# Reading a nanobody interface one substitution at a time

A leucine on a target helix sits where the nanobody's CDR2 and CDR3 loops meet. The target is a bacterial SCP2 domain-containing protein, and the site combines helical surface with neighbouring loops.

Target sequence: MIADIFASLDQHFQPQALQKPQSYYFSIDDQKKTVLLSPEGCRVEEGKTLENADCVCKTSAEFFLKVWNDCYQPSLSDFLTGRIKSNNPDMLKLFLRAFSK

Starting nanobody: QVQLQESGGGLVMTGGSLRLSCAVSGRTFSIYAMAWFRQAPGKEREFVSGMLSSFDGGYSADSVKDRFTISRDKTKNTVYLQMNSLKPEDTAVYYCAAVNEIGDGSLLKPEEFDYWGQGTQVTVSS

Predicted starting complex, target first:
């Protein structure tokens, strides 16, 4: 489940994947999460807690679970068709790498 | 504002090739996505090929995926559509489009794009 994934993110975070602090806002159907990643750790907050996160990601629970559980790499067509939307797809790639996905 | 100017259209025989150009000016650093659409007489605009500023490469509609390729020259602020193996059904006005912000819909839809060129006619004869 989406909520369970985000609740346990800090247990799987690999800080060596990051060079600097990065902020994320995820809108996954009705689940809204703000994630703060830094070399020092991972913090998850409910809802939109930052006005201007570095990376915004909007997708469905189904598509997110495909990426997270099935190792699916989002393609250009996925972004163009709107199955996943982000202002910074490269930062999404870094997010996935930070959790070995 | 972003301004778009298409060029490179014309009359070509079946099996021929054309390269369309879309010169981009104005606030070019804020563009999120660009795409080519086409409109044949009596039909709605349809997606041909598109790209995101953050990706290398493009995506083309199934009907043209083996024949049309979108590309970009960042130094010239120009987007191209290379059209090979042209067929009479490719005859249409071709439009370059751009958008700066993520919308709620699909980028395969013309409604998601805010900036449009004037179009360039491509006519493929038998």
């Amino acid at each position: 489940m989406i909520a369970d994934i985000f609740a346990s993110l800090d247990q799987h975070f690999q800080p060596q994947a990051l060079q600097k602090p990065q902020s994320y806002y995820f809108s996954i159907d009705d689940q809204k999460k703000t994630v703060l990643l830094s070399p020092e750790g991972c913090r998850v907050e409910e809802g939109k807690t930052l006005e201007n996160a570095d990376c915004v990601c909007k997708t469905s629970a189904e598509f997110f679970l495909k990426v997270w559980n099935d190792c699916y790499q989002p393609s250009l067509s996925d972004f163009l068709t709107g199955r996943i939307k982000s202002n910074n797809p490269d930062m999404l790639k870094l997010f996935l790498r930070a959790f070995s996905k | 504002q972003v301004q778009l100017q298409e060029s490179g259209g014309g009359l070509v025989m079946t099996g021929g090739s054309l390269r369309l150009s879309c010169a981009v000016s104005g606030r070019t650093f804020s563009i999120y996505a660009m795409a080519w659409f086409r409109q044949a007489p009596g039909k709605e605009r349809e997606f041909v090929s598109g790209m995101l500023s953050s990706f290398d490469g493009g995506y083309s509609a199934d009907s043209v995926k083996d024949r049309f390729t979108i590309s970009r020259d960042k130094t010239k602020n120009t987007v191209y559509l290379q059209m090979n193996s042209l067929k009479p059904e490719d005859t249409a006005v071709y439009y370059c489009a751009a958008v700066n912000e993520i919308g709620d819909g699909s980028l395969l839809k013309p409604e998601e794009f805010d900036y449009w060129g004037q179009g360039t006619q491509v006519t493929v004869s038998s």

All structures and binding effects here are predicted, and none is measured. Both chains are numbered sequentially, without an antibody scheme. Substitutions are always in the binder, and each mutant is compared with its parent, the best design so far.

## D104S

The binder's D104, in CDR3, forms a salt bridge with target K58 and a backbone hydrogen bond to target K85. What happens when serine removes the charge?

Result: The modelled interface holds about level, and the parent stays. The salt bridge goes while the backbone bond survives, suggesting that the charge contributes little.

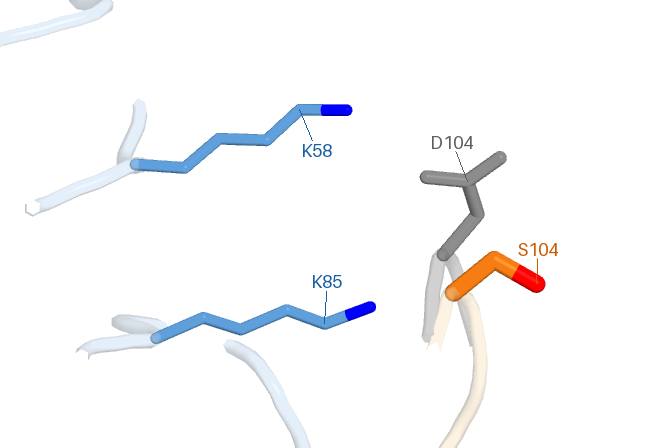
D104S beside target K58 and K85, with the old side chain gray, the new one orange and target residues blue. Each close-up shows one of several predicted models, with close polar atoms joined by dashes; a bond that most other predictions lack is treated as absent in the text.

## G58Y

G58, in CDR2, only grazes target L76. What does a tyrosine ring do here?

Result: There is no clear change in the modelled interface, so the parent is kept. Y58 also just grazes L76, and its bulk probably finds little to engage. Elsewhere, binder Y32 gains packing on target N87, while binder S106 loses its bond to the target's T81 backbone.

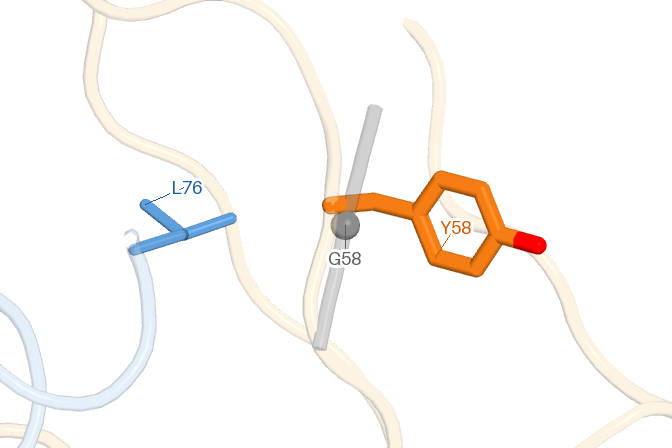
G58Y near target L76.

## F55H

F55, in CDR2, rests against target L76, F79 and P89. Can histidine stand in for it?

Result: The modelled interface deteriorates, and the mutant is dropped. No reliable pose emerges. A smaller, more polar ring is probably a poorer match for this hydrophobic patch.

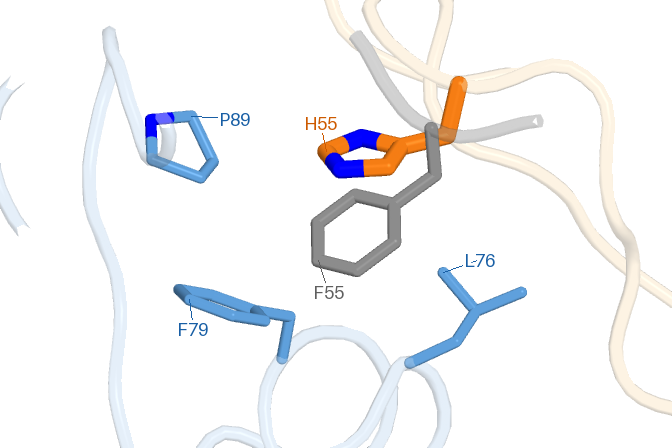
F55H with target L76, F79 and P89.

## Y59K, G105S and S106K

Y59 lies against target L76, S77 and L80. In CDR3, G105 bonds through its backbone to target K85, while S106 touches target T81 and hydrogen-bonds to the backbone of L80 and T81. How do two lysines and a serine fare?

Result: Together they make the modelled interface deteriorate, leaving the parent in place. The binding pose is uncertain. Losing the ring over the target's leucines could matter, but the three effects cannot be separated.

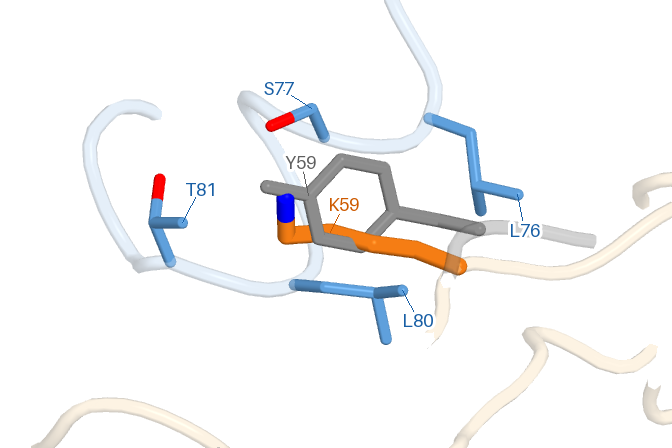
Y59K with target L76, S77, L80 and T81.

## S54I

S54, in CDR2, lightly brushes target P89 and D90. What follows from putting isoleucine there?

Result: The modelled interface deteriorates, so serine stays. The mutant cannot be placed with confidence. A branched, nonpolar side chain may crowd this spot beside the target's aspartate.

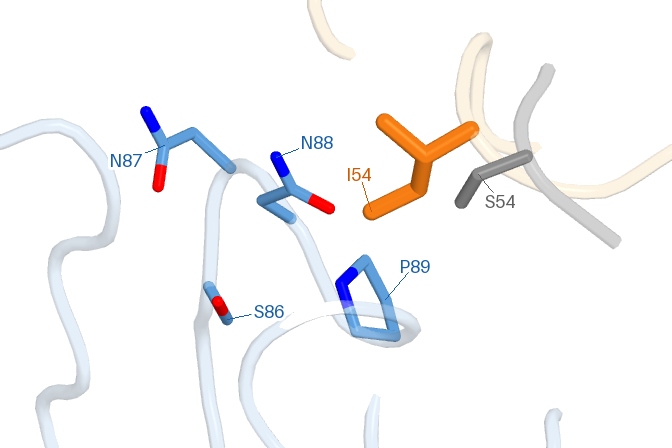
S54I alongside target S86, N87, N88 and P89.

## L52I

L52, in CDR2, packs against target L76, F79 and L80. Does moving the side chain's branch point matter?

Result: The modelled interface improves, and this mutant becomes the parent. I52 touches the same residues, so the contacts do not explain the gain. Branching nearer the backbone may subtly alter the fit or the loop's shape.

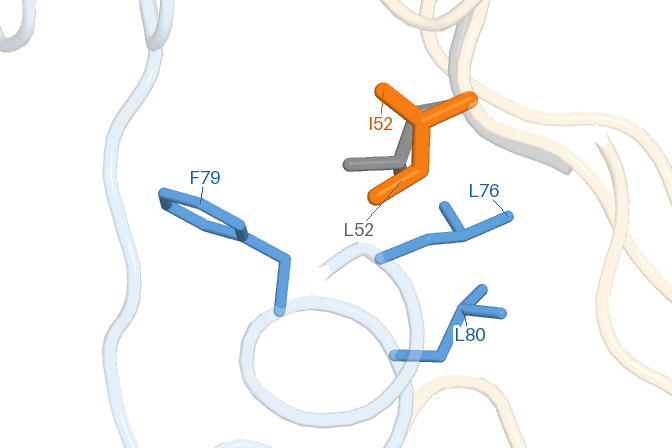
L52I against target L76, F79 and L80.

## I102Q, G103A and L107W

In this parent, I102 touches target S86, and G103 bonds through its backbone to target K85. L107 packs against target L80 and shares a backbone-to-backbone hydrogen bond with it. How does CDR3 take three substitutions?

Result: The modelled interface deteriorates sharply, with no dependable pose, and none is kept. Tryptophan may be too large beside L80, or alanine may restrict the loop, but neither is tested alone.

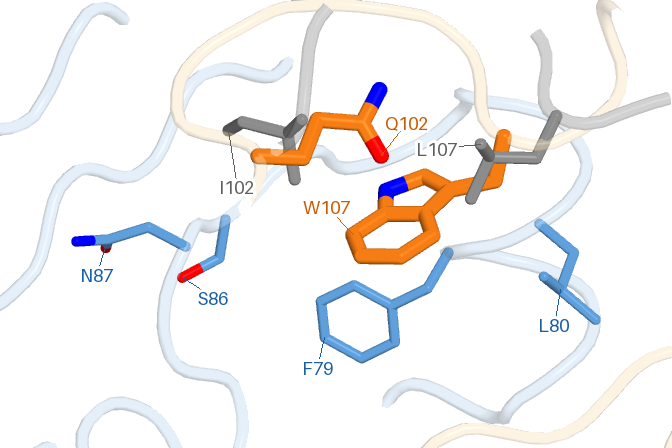
L107W and I102Q with target F79, L80, S86 and N87.

## G57S

G57, in CDR2, makes only glancing contact with target L76. What difference does a small side chain make?

Result: A large deterioration of the modelled interface follows, and the parent stands. No convincing pose remains. Glycine can adopt backbone angles that other residues resist, and this loop may depend on them.

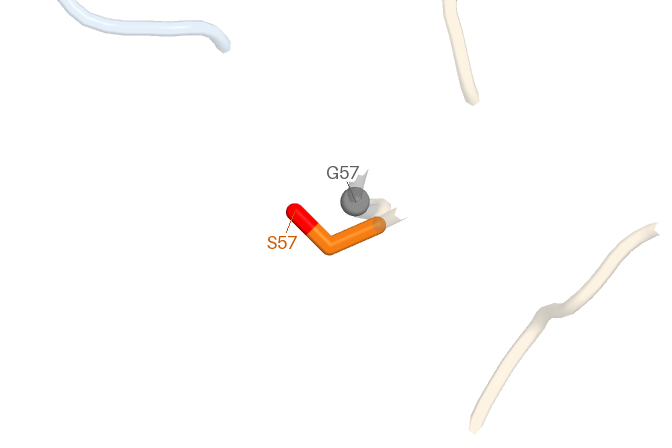
G57S, with the mutant overlaid on the parent's pose.

## Y32W, S54A and F55S

Y32, in CDR1, hydrogen-bonds to the target's S86 backbone and leans on N87. S54 skims target P89 and D90, and F55 now covers target S75, L76, F79 and P89. What comes of enlarging the first and shrinking the others?

Result: The modelled interface deteriorates greatly, and the mutant, which has no trustworthy pose, is set aside. Removing the F55 ring is a plausible cause, given F55H, but two hydroxyl groups also vanish from positions 32 and 54.

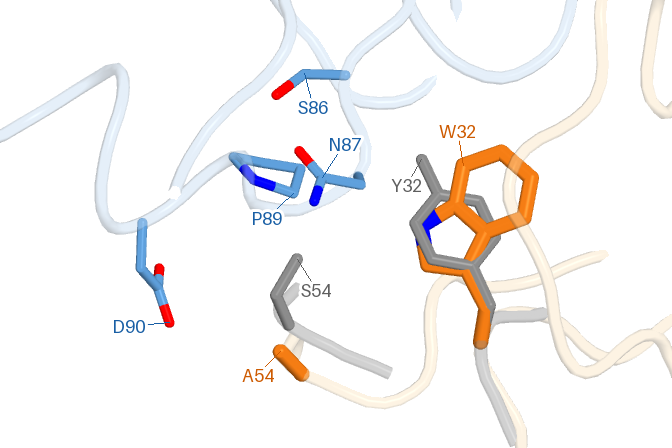
Y32W and S54A, overlaid on the parent's pose, with target S86, N87, P89 and D90.

## G50L

G50, in CDR2, is just within reach of target L76 and L80. How does a leucine do beside these leucines?

Result: The modelled interface deteriorates severely, so glycine is retained. The pose is unresolved. The chemistry matches, but there may be no room for the side chain.

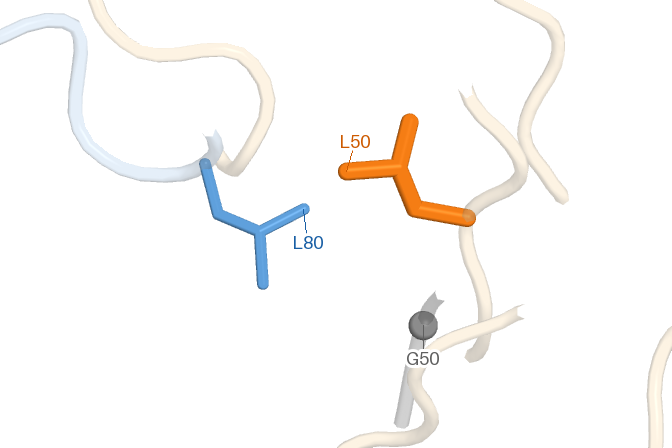
G50L near target L80.

## G103P, D104N and L108F

G103 and D104 both make backbone hydrogen bonds to target K85, and L108 rests on target T81. What do proline, asparagine and phenylalanine bring?

Result: This combination makes the modelled interface deteriorate markedly and is discarded. There is no secure pose to inspect. Proline restricts the backbone and lacks an amide hydrogen, making it a suspect, though the other substitutions may contribute.

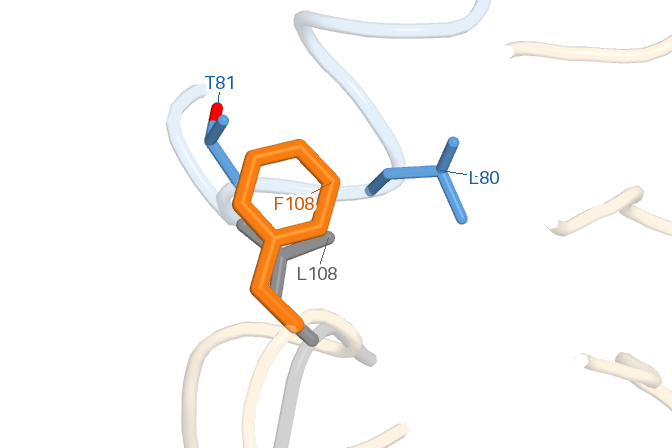
L108F beside target L80 and T81.

## I52Q, I102Y and D104G

I52 contacts target L76, F79 and L80, I102 touches target S86, and D104 bonds through its backbone to target K85. How does the site respond to an amide, a ring and a glycine?

Result: The modelled interface improves, and all three pass into the new parent. Y102 spreads across target K85, S86 and N87, G104 keeps the backbone bond, and Q52 only brushes target L76, L80 and P89.

The neighbours shift too. Binder S54 gains packing on P89 and a backbone bond to target K93, while F55 trades P89 for K93. Binder G103 loses its bond to K85, and S106 its bond to L80. Broader coverage by the tyrosine may help, but no single substitution can be credited.

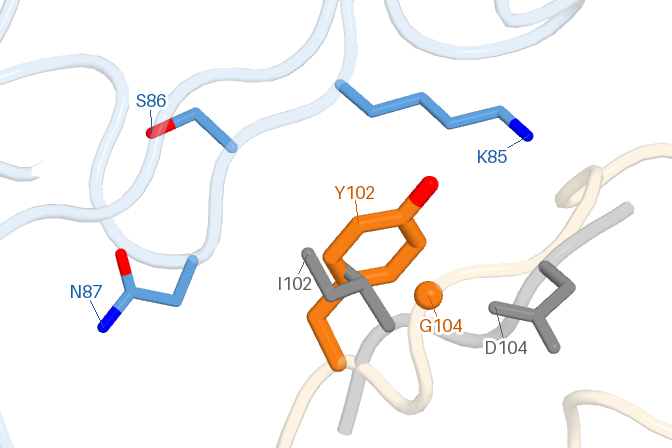
I102Y and D104G with target K85, S86 and N87.

## N100K

N100, in CDR3, has no persistent contact with the target. What does lysine do there?

Result: Again the modelled interface improves, and K100 is carried forward. It makes no steady contact either, but binder Q52 now packs against target P89. The effect is presumably indirect, perhaps through loop shape.

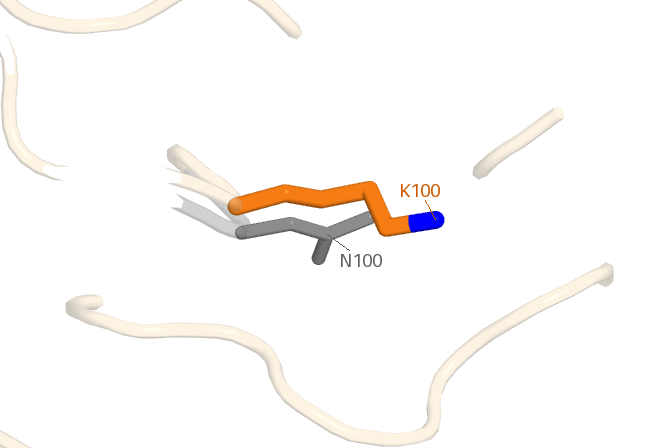
N100K, with no target residue close enough to draw.

## Y32Q

Y32 still bonds to the target's S86 backbone and lies against N87. Can glutamine, another hydrogen-bonding residue, do this job?

Result: The modelled interface deteriorates steeply, and tyrosine stays. No pose is well supported. The rigid ring probably both supplies packing and aims the hydroxyl, which a flexible amide would struggle to reproduce.

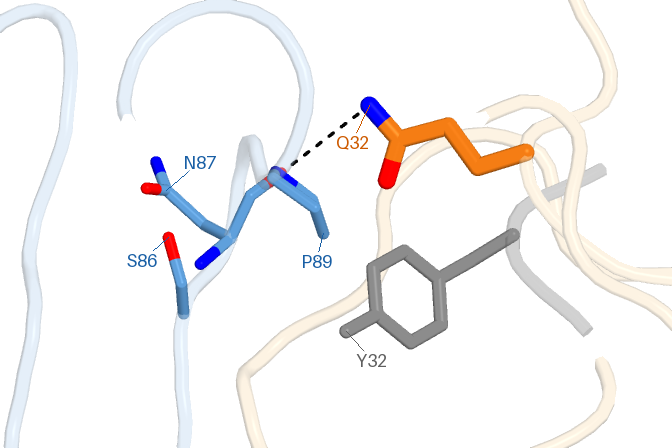
Y32Q with target S86, N87 and P89.

## V99A

V99, near the start of CDR3, makes no lasting target contact. What is the effect of trimming it to alanine?

Result: The parent is kept, because the modelled interface deteriorates substantially. A99 also stays clear of the target. Binder S106 regains its bond to the target's L80 backbone, while Q52 loses its packing on target P89. These small shifts hardly explain the drop, and valine may instead brace the loops from within.

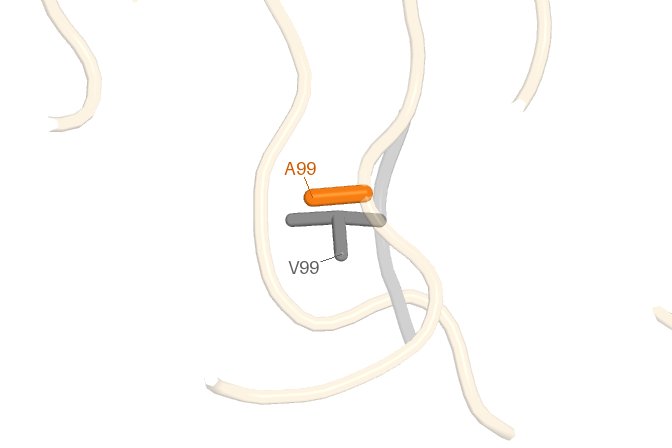
V99A, with no target residue within drawing range.

## S53G, G57S and F113Y

Neither S53 in CDR2 nor F113 in CDR3 steadily touches the target, and G57 grazes target L76. How do these substitutions behave together?

Result: The modelled interface deteriorates heavily, no credible pose is found, and the parent remains. G57S does similar damage alone in an earlier parent, so it may suffice here, leaving the other two unjudged.

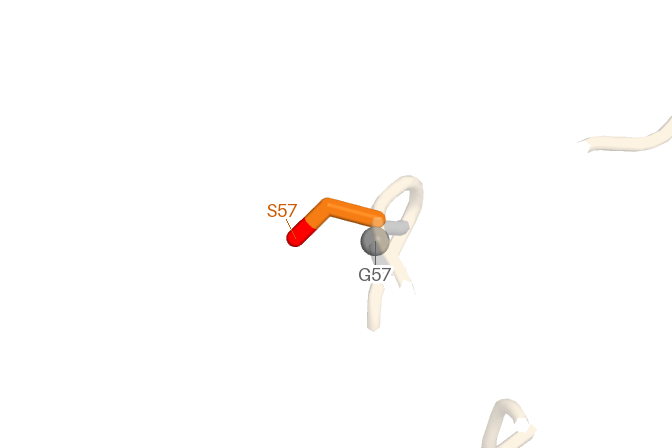
G57S, with no target residue near enough to show.

## I31L

I31, in CDR1, has no consistent target contact. What happens when it becomes its isomer, leucine?

Result: The modelled interface deteriorates by a wide margin, so isoleucine stays. L31 makes no steady contact, and binder Q52 loses its packing on target P89. The contacts leave the size of the loss unexplained, though I31 may help position neighbouring Y32.

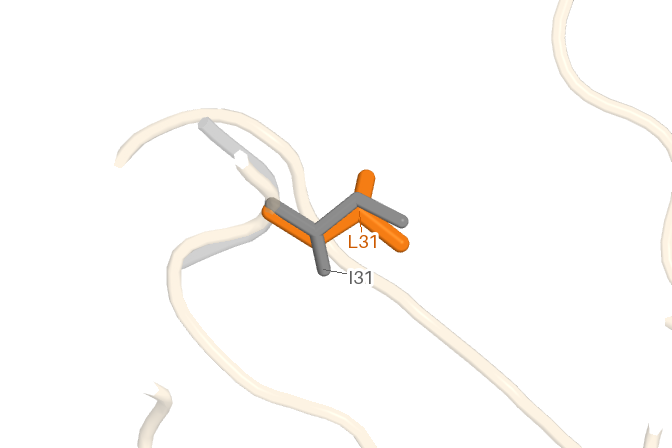
I31L, with no target residue close enough to appear.

## The resulting design

The best design is the N100K mutant, which differs from the start by L52Q, N100K, I102Y and D104G. Its modelled interface is greatly improved and confidently predicted.

Final sequence: QVQLQESGGGLVMTGGSLRLSCAVSGRTFSIYAMAWFRQAPGKEREFVSGMQSSFDGGYSADSVKDRFTISRDKTKNTVYLQMNSLKPEDTAVYYCAAVKEYGGGSLLKPEEFDYWGQGTQVTVSS

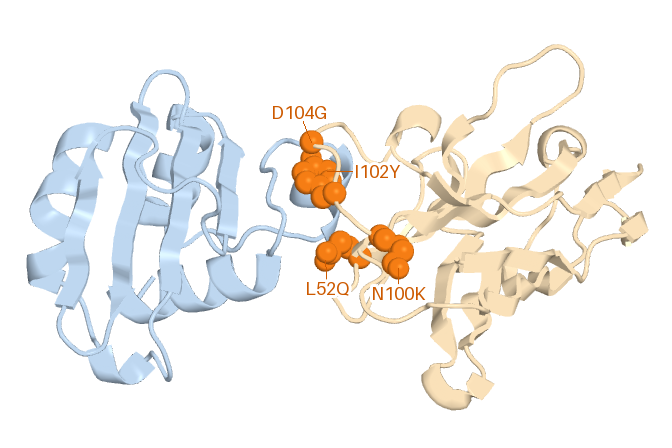
The final complex, with the target pale blue, the binder pale orange and the substituted side chains as orange spheres.

## What this target wants

The predictions favor hydrophobic cover for the target's L76, F79 and L80, supplied by binder F55, Y59 and L107, with L108 extending to target T81. Along the target's K85 to N87 loop, they favor tyrosine at binder position 32 and, as part of a combined change, at 102. Backbone hydrogen bonds from binder G104 to target K85 and from L107 to target L80 complete this surface, and the salt bridge to target K58 appears dispensable.

Beside target P89, the favored design has Q52 and a small, polar S54, which also hydrogen-bonds to target D90 and, through its backbone, to K93. Away from direct contact, the predictions prefer binder I31, V99 and K100.

They weigh against replacing glycine with leucine at binder position 50 or serine at 57, against a bulky hydrophobe at 54, and against giving up the tyrosine at 32 or the phenylalanine at 55. A residue that scarcely meets the target can still matter greatly to the modelled interface.